Biochemist: A phenylalanine on a helix near the C-terminus stands out at this site on a DUF2007 domain-containing protein from Saprospiraceae.

The target sequence is: MEGWKKIMTIKDNYLAELKRVFLSKNGIDAMLMSKSQESIKFSLNGIDLYVREGQFEIASILLFENEED

The starting antibody Fv is: VH: EVQLLESGGGLVQPGGSLRLSCAASGFTLTTALMSWVRQAPGKGLEWVSSIGFGEGTTYYADSVKGRFTISRDNSKNTLYLQMNSLRAEDTAVYYCARLMPTSKRTTIVEFVWGQGTTVTVSS VL: QAVLTQPASLSASPGASASLTCTLRSGFSLRYYDFYWYQQKPGSPPQYLLRYGSDSNKQQGSGVPSRFSGSKDASANAGILLISGLQSEDEADYYCMIFHNSRLVFGGGTKLTVL

Modelled complex:
Amino acid sequence: MEGWKKIMTIKDNYLAELKRVFLSKNGIDAMLMSKSQESIKFSLNGIDLYVREGQFEIASILLFENEED
Amino acid sequence: EVQLLESGGGLVQPGGSLRLSCAASGFTLTTALMSWVRQAPGKGLEWVSSIGFGEGTTYYADSVKGRFTISRDNSKNTLYLQMNSLRAEDTAVYYCARLMPTSKRTTIVEFVWGQGTTVTVSS
Amino acid sequence: QAVLTQPASLSASPGASASLTCTLRSGFSLRYYDFYWYQQKPGSPPQYLLRYGSDSNKQQGSGVPSRFSGSKDASANAGILLISGLQSEDEADYYCMIFHNSRLVFGGGTKLTVL
């Protein structure tokens, strides 16, 4: 996709939306893409999280710092 | 207090090698995007190499790819730049630079520069 | 072929404003990039000033006066550093930067003279 860079693949739909919302609250344009139309139920392919090309580094740092166990 | 201190610069002949060091204090290197940026005398800033936080993916400018290697030693909290096959155009002040968030829940990100170490490649 | 182009020099009077431009090469979309700005005085390392992506996505560097601000000019496909209330200490070289393909891409720098 032009102007978008994949930052990670996330298996859990709820976690994927949490990450997208977190980035959006921080002014980072983010998008989720399913790898398959059948991924809505039982896909093992996961959900790809994309950010804008020039925001990839900031987004990556924010997501890394907020992956606390 | 975050500090970056570069060392290892010097005078070297073309074709020679040097290893630059950047000693970091006040933070853990694996939590930051670390970069080397150089500035030739009288010229602008030129990115050289980066190593990512976490897994440490490395990136290189085309002008240095295959000759320079970025690495870090986490036990010493030190970033390195191994420079091989040096050329006259590699003459520059080399800066160590850090990008990391100031807090977990913000996009407030500090970009911190070291003081630089000078590399001169001359016969 | 430079991704970012800055004018080599700019002059402005004390107390006036200076608008420093950082133009993206044709084919690069302004909305995809945050612009990072740095000040460098002779004999010193660069100092981070600010980052600007949008009014909701920006960050002022620690200790950087509010008279330094960022913006974008869509008609020029450019990031802008605005310095208002110019002081003699603002005389310096100014660099813009973006991240692209996991690389740091710098402009050539603008020498600002305050006279």

Numbering runs sequentially along each chain. How do they meet?

Structural biologist: That phenylalanine is target F64. VH lies along its helix, while VL mainly covers the preceding stretch, from R52 to I58. Every structure and outcome here comes from computation, not experiment. Each mutant is compared with the parent, the best design so far.

Biochemist: What happens with VH T106I and VL F99V?

Structural biologist: The modelled interface deteriorates. In the parent, VH T106 grazes target L62, and VL F99, in CDR-L3, rests against target E57. Valine offers less packing surface than the ring, but the mutant has no reliable pose to support that explanation.

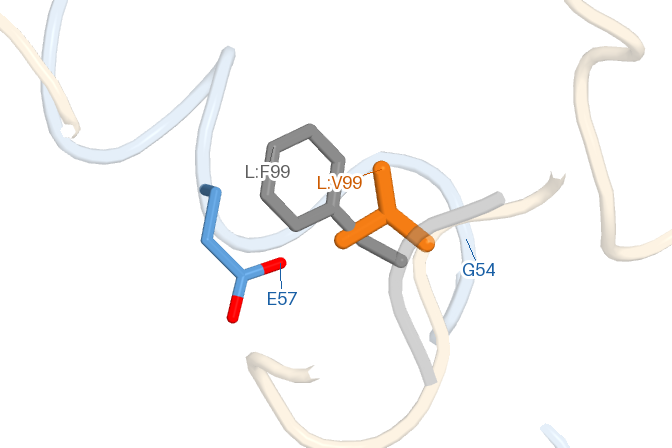
VL F99V is shown near target G54 and E57, with the old side chain gray, the new one orange and target residues blue. In every panel, a dashed line is a polar contact in that particular model; the discussion ignores those that don't recur across predictions.

Biochemist: And VH L99W with VH T106W, both in CDR-H3?

Structural biologist: Again the modelled interface deteriorates. VH L99 normally sits against target I61. Two tryptophans may crowd the helix, though their placement is uncertain.

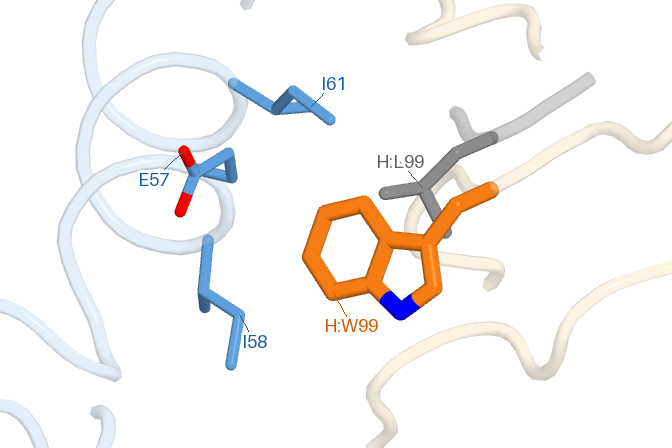
VH L99W appears beside target E57, I58 and I61.

Biochemist: How about VH L99Y with VL F99L?

Structural biologist: This pair also makes the modelled interface deteriorate, leaving the starting design as parent. The replacements may disturb packing against target I61 and E57, respectively, but no dependable pose emerges.

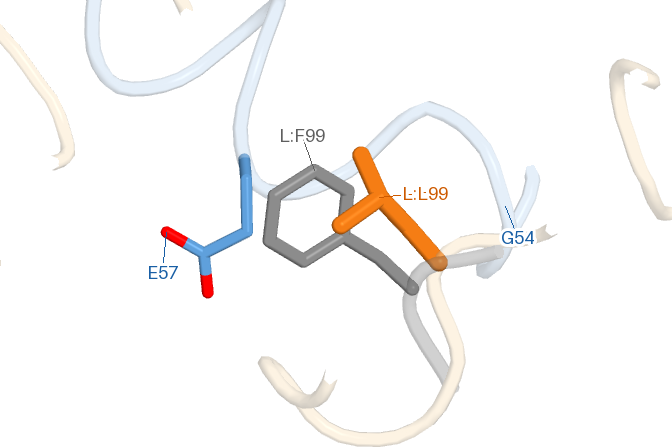
VL F99L is drawn with target G54 and E57.

Biochemist: What do VH F53L and VH T106S do?

Structural biologist: The modelled interface improves greatly, and this becomes the parent. In CDR-H2, leucine keeps the ring's contacts with target I61 and F64 but loses S60. The serine only brushes target L62 and N66. Elsewhere, VH T107 gains target F22 and VH V109 gains target I61, so smaller side chains may let the loops settle closer.

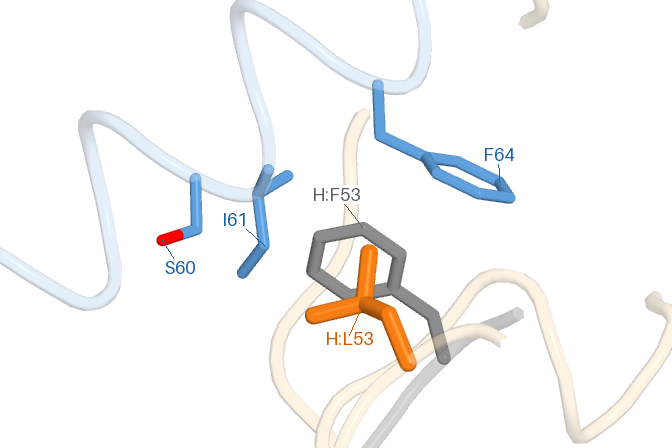
VH F53L is shown with target S60, I61 and F64.

Biochemist: And VH K104P with VL Y32G?

Structural biologist: The modelled interface improves, and both carry forward. Proline, like the parent's lysine, merely skims target E65. In CDR-L1, glycine gives up tyrosine's packing against target G3 and R52 and its hydrogen bond to R52, but keeps the backbone bond to target G54. VH L53 now reaches target S60. Proline may stiffen CDR-H3, but neither replacement can be credited alone.

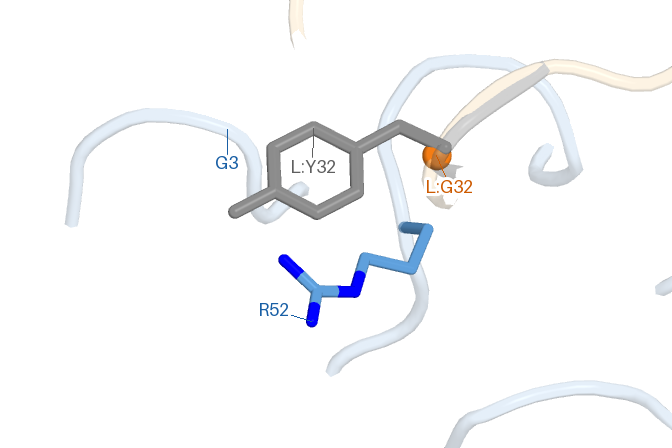
VL Y32G appears beside target G3 and R52.

Biochemist: What follows from VL G32T and VL F99R?

Structural biologist: The modelled interface deteriorates sharply. Without a trustworthy pose, the fate of the bond to target G54 and the packing against E57 is unknown. Arginine might seem suited to that glutamate, but opposite charges do not guarantee a fit.

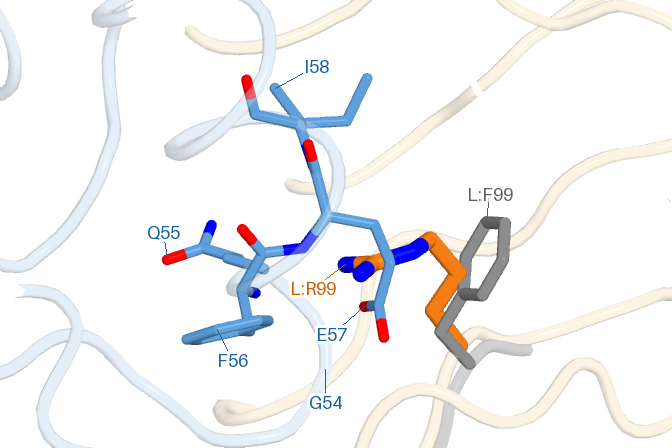
VL F99R is laid onto the parent's pose, near target G54, Q55, F56, E57 and I58.

Biochemist: What about VH G54N with VH M100G?

Structural biologist: Here the modelled interface improves, giving a new parent. Asparagine lies against target F64, which glycine hardly reaches. VH position 100 stays marginal to target I61, and VH T107 loses target L62. Better coverage of F64 or a freer CDR-H3 backbone could be responsible.

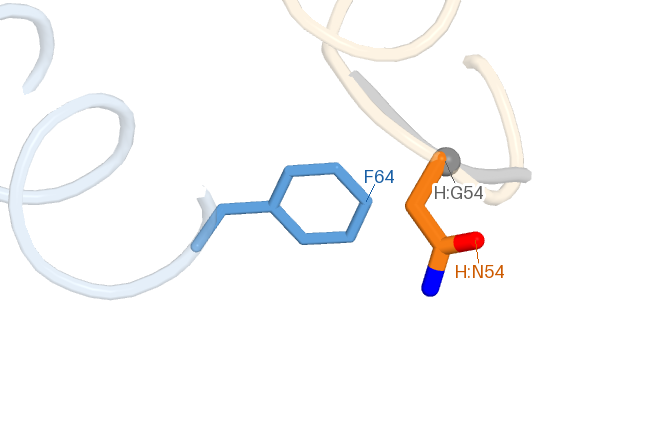
VH G54N is drawn next to target F64.

Biochemist: And VH S103H with VL N101V?

Structural biologist: The modelled interface is essentially unchanged, so the parent stays. Histidine, like serine, just grazes target E65. Valine retains the hydrogen bond to target E53, which uses the binder's backbone and so needs no polar side chain. VL H100 loses its packing against E53.

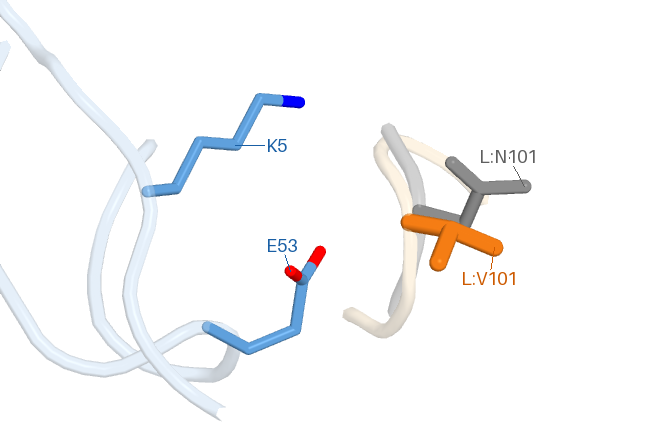
VL N101V is shown with target K5 and E53.

Biochemist: Suppose VH L53F and VL G32Y restore the starting rings?

Structural biologist: The modelled interface deteriorates. Phenylalanine meets target S60, I61 and F64, as leucine does. Tyrosine recovers packing against target G3 and R52, without the R52 hydrogen bond, while VH T31 loses target F64. The added bulk may shift neighbouring loops unfavorably.

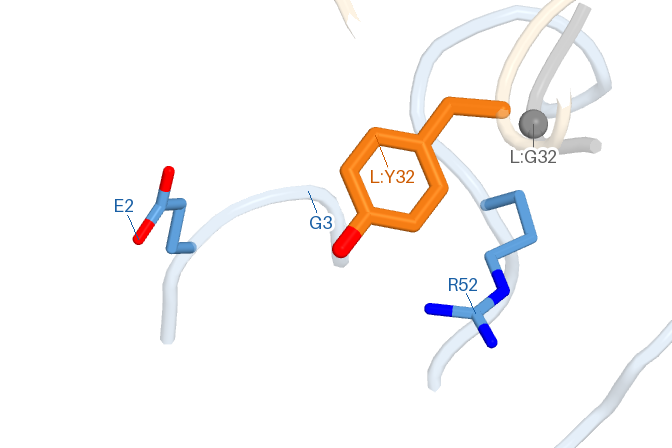
VL G32Y appears near target E2, G3 and R52.

Biochemist: How do VH N54G and VH P101R fare?

Structural biologist: The modelled interface holds about level, and neither is kept. Glycine largely releases target F64. Arginine trades proline's packing against target E65 for L62, and hydrogen-bonds to the backbone of I61 and L62. VH L99 gains target E57, but VH R105 loses its backbone bond to target E65. Gains and losses plausibly cancel.

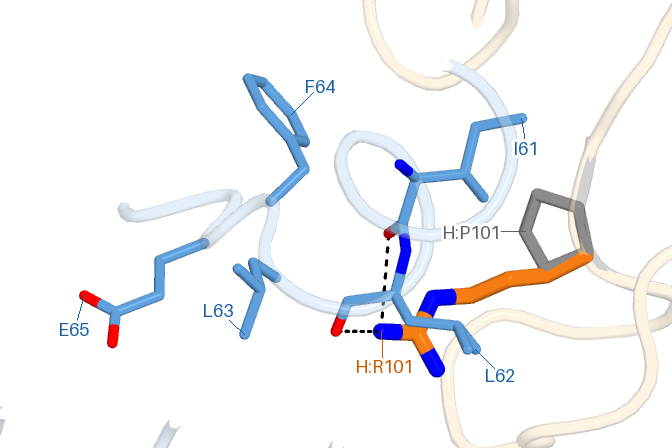
VH P101R is drawn alongside target I61 through E65.

Biochemist: What if VH N54G comes with VH L53P?

Structural biologist: There is little change in the modelled interface, and the parent remains. Proline covers target S60, I61 and F64 as leucine does, suggesting that a compact nonpolar residue suffices. Packing against F64 from VH positions 31 and 54 falls away.

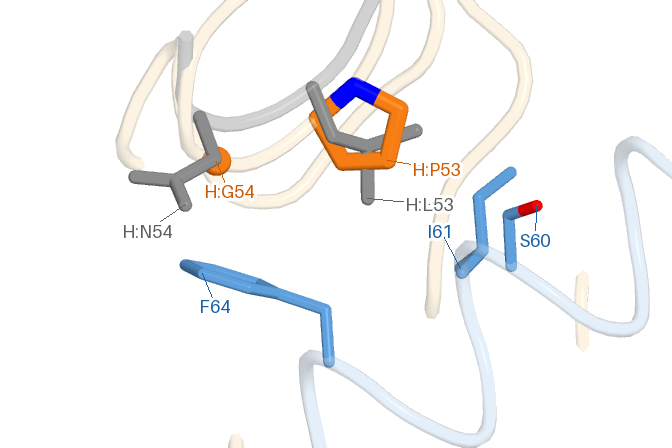
VH L53P and VH N54G are shown with target S60, I61 and F64.

Biochemist: And VH T30I with VH L33M, in CDR-H1?

Structural biologist: The modelled interface stays much the same, so neither carries forward. Isoleucine, like threonine, scarcely reaches target F64, and methionine preserves leucine's packing against target E57, fitting a conservative replacement. VH L99 gains E57, while VH T31 loses F64.

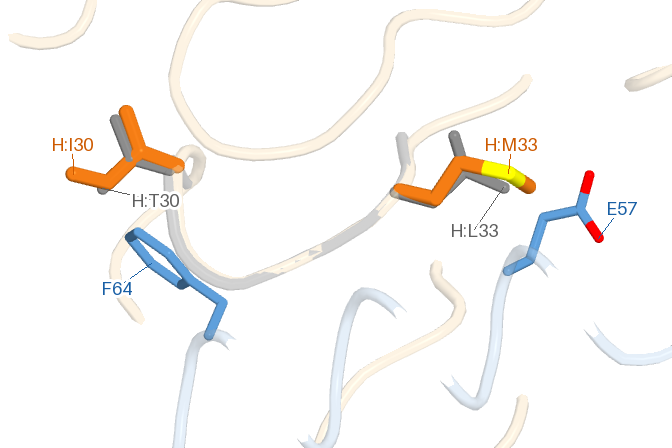
VH L33M and VH T30I appear with target E57 and F64.

Biochemist: What about VH T31S with VL R31G?

Structural biologist: The modelled interface is comparable, and the parent stands. Serine still lies against target F64. Removing the arginine sacrifices a salt bridge to target D29 and packing against target R52, but also removes a positive charge close to R52, which may compensate.

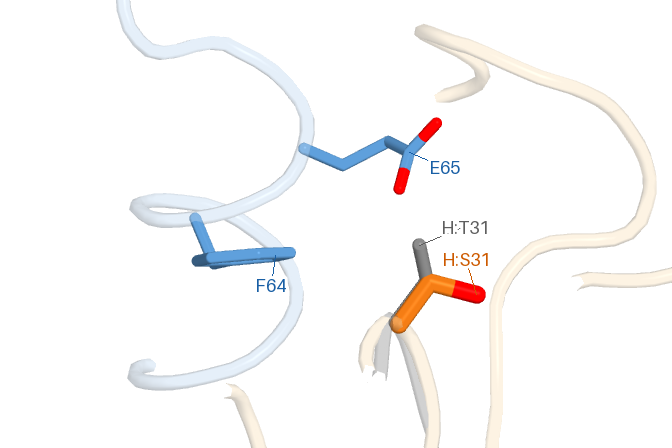
VH T31S is drawn beside target F64 and E65.

Biochemist: And VH T107Q with VL S56Y?

Structural biologist: The modelled interface holds steady, and neither is adopted. Glutamine keeps the contact with target F22 and adds a hydrogen bond to target N26, perhaps merely replacing bonds to water. In CDR-L2, tyrosine is as peripheral to target N26 and G27 as serine.

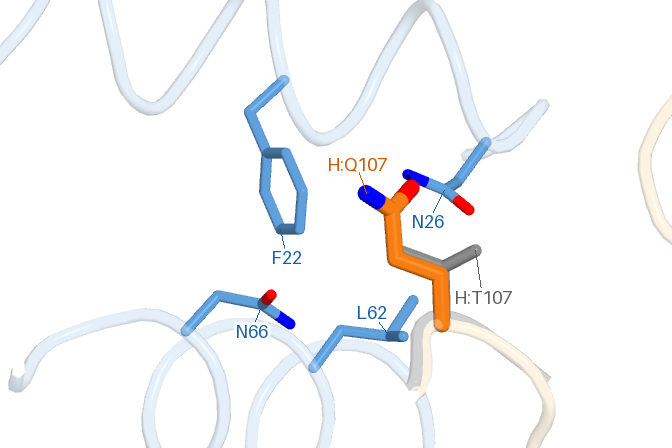
VH T107Q is shown among target F22, N26, L62 and N66.

Biochemist: What comes of VH P104L with VL R51Y?

Structural biologist: The modelled interface deteriorates severely. Leucine still only skims target E65, and the framework tyrosine rests against target I58 as arginine does. VH L53 loses target S60, but the contacts do not explain so large a decline.

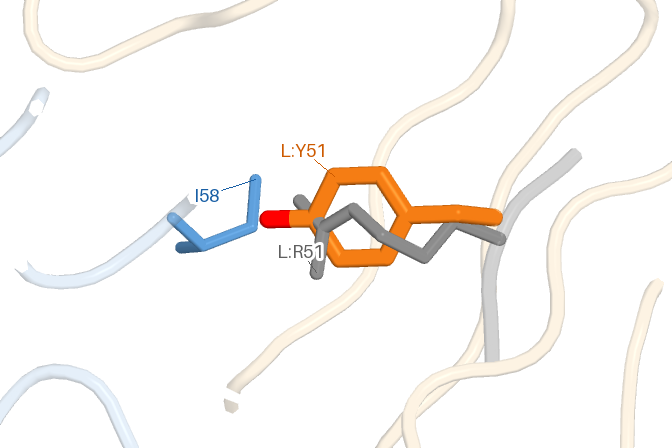
VL R51Y appears next to target I58.

Biochemist: Which design is best overall?

Structural biologist: The parent carrying VH F53L, G54N, M100G, K104P and T106S, plus VL Y32G. Its modelled interface improves greatly over the start and is confidently predicted.

Its sequence is: VH: EVQLLESGGGLVQPGGSLRLSCAASGFTLTTALMSWVRQAPGKGLEWVSSIGLNEGTTYYADSVKGRFTISRDNSKNTLYLQMNSLRAEDTAVYYCARLGPTSPRSTIVEFVWGQGTTVTVSS VL: QAVLTQPASLSASPGASASLTCTLRSGFSLRGYDFYWYQQKPGSPPQYLLRYGSDSNKQQGSGVPSRFSGSKDASANAGILLISGLQSEDEADYYCMIFHNSRLVFGGGTKLTVL

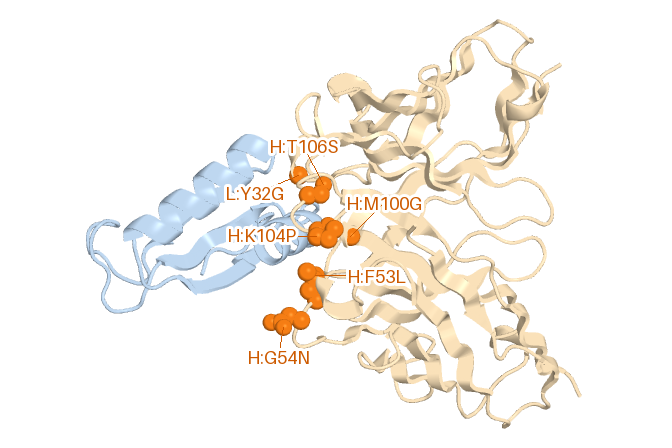
The whole final complex has the target in pale blue, the binder in pale orange and side chains differing from the start as orange spheres.

Biochemist: So what does this target want from a binder?

Structural biologist: The predictions favor modest nonpolar side chains along the helix: VH L53 against target S60, I61 and F64, VH L99 against I61, and VH V109 against I58, I61 and L62. They also favor a CDR-H3 with glycine at 100, proline at 104 and serine at 106, although paired replacements obscure individual contributions.

Polar contacts surround that patch. The backbones of VL G32, VL N101, VH R105 and VH S106 bond to target G54, E53, E65 and N66, respectively, while VL D34 and VL S102 bond to target Q55 and K5. CDR-H1 tolerates the replacements tried.

The predictions favor keeping aromatic VL F99 against target E57 and VL R51 against target I58, since every mutant changing either fares worse. They argue against large aromatics at VH 99, and against restoring the rings at VH 53 and VL 32 together.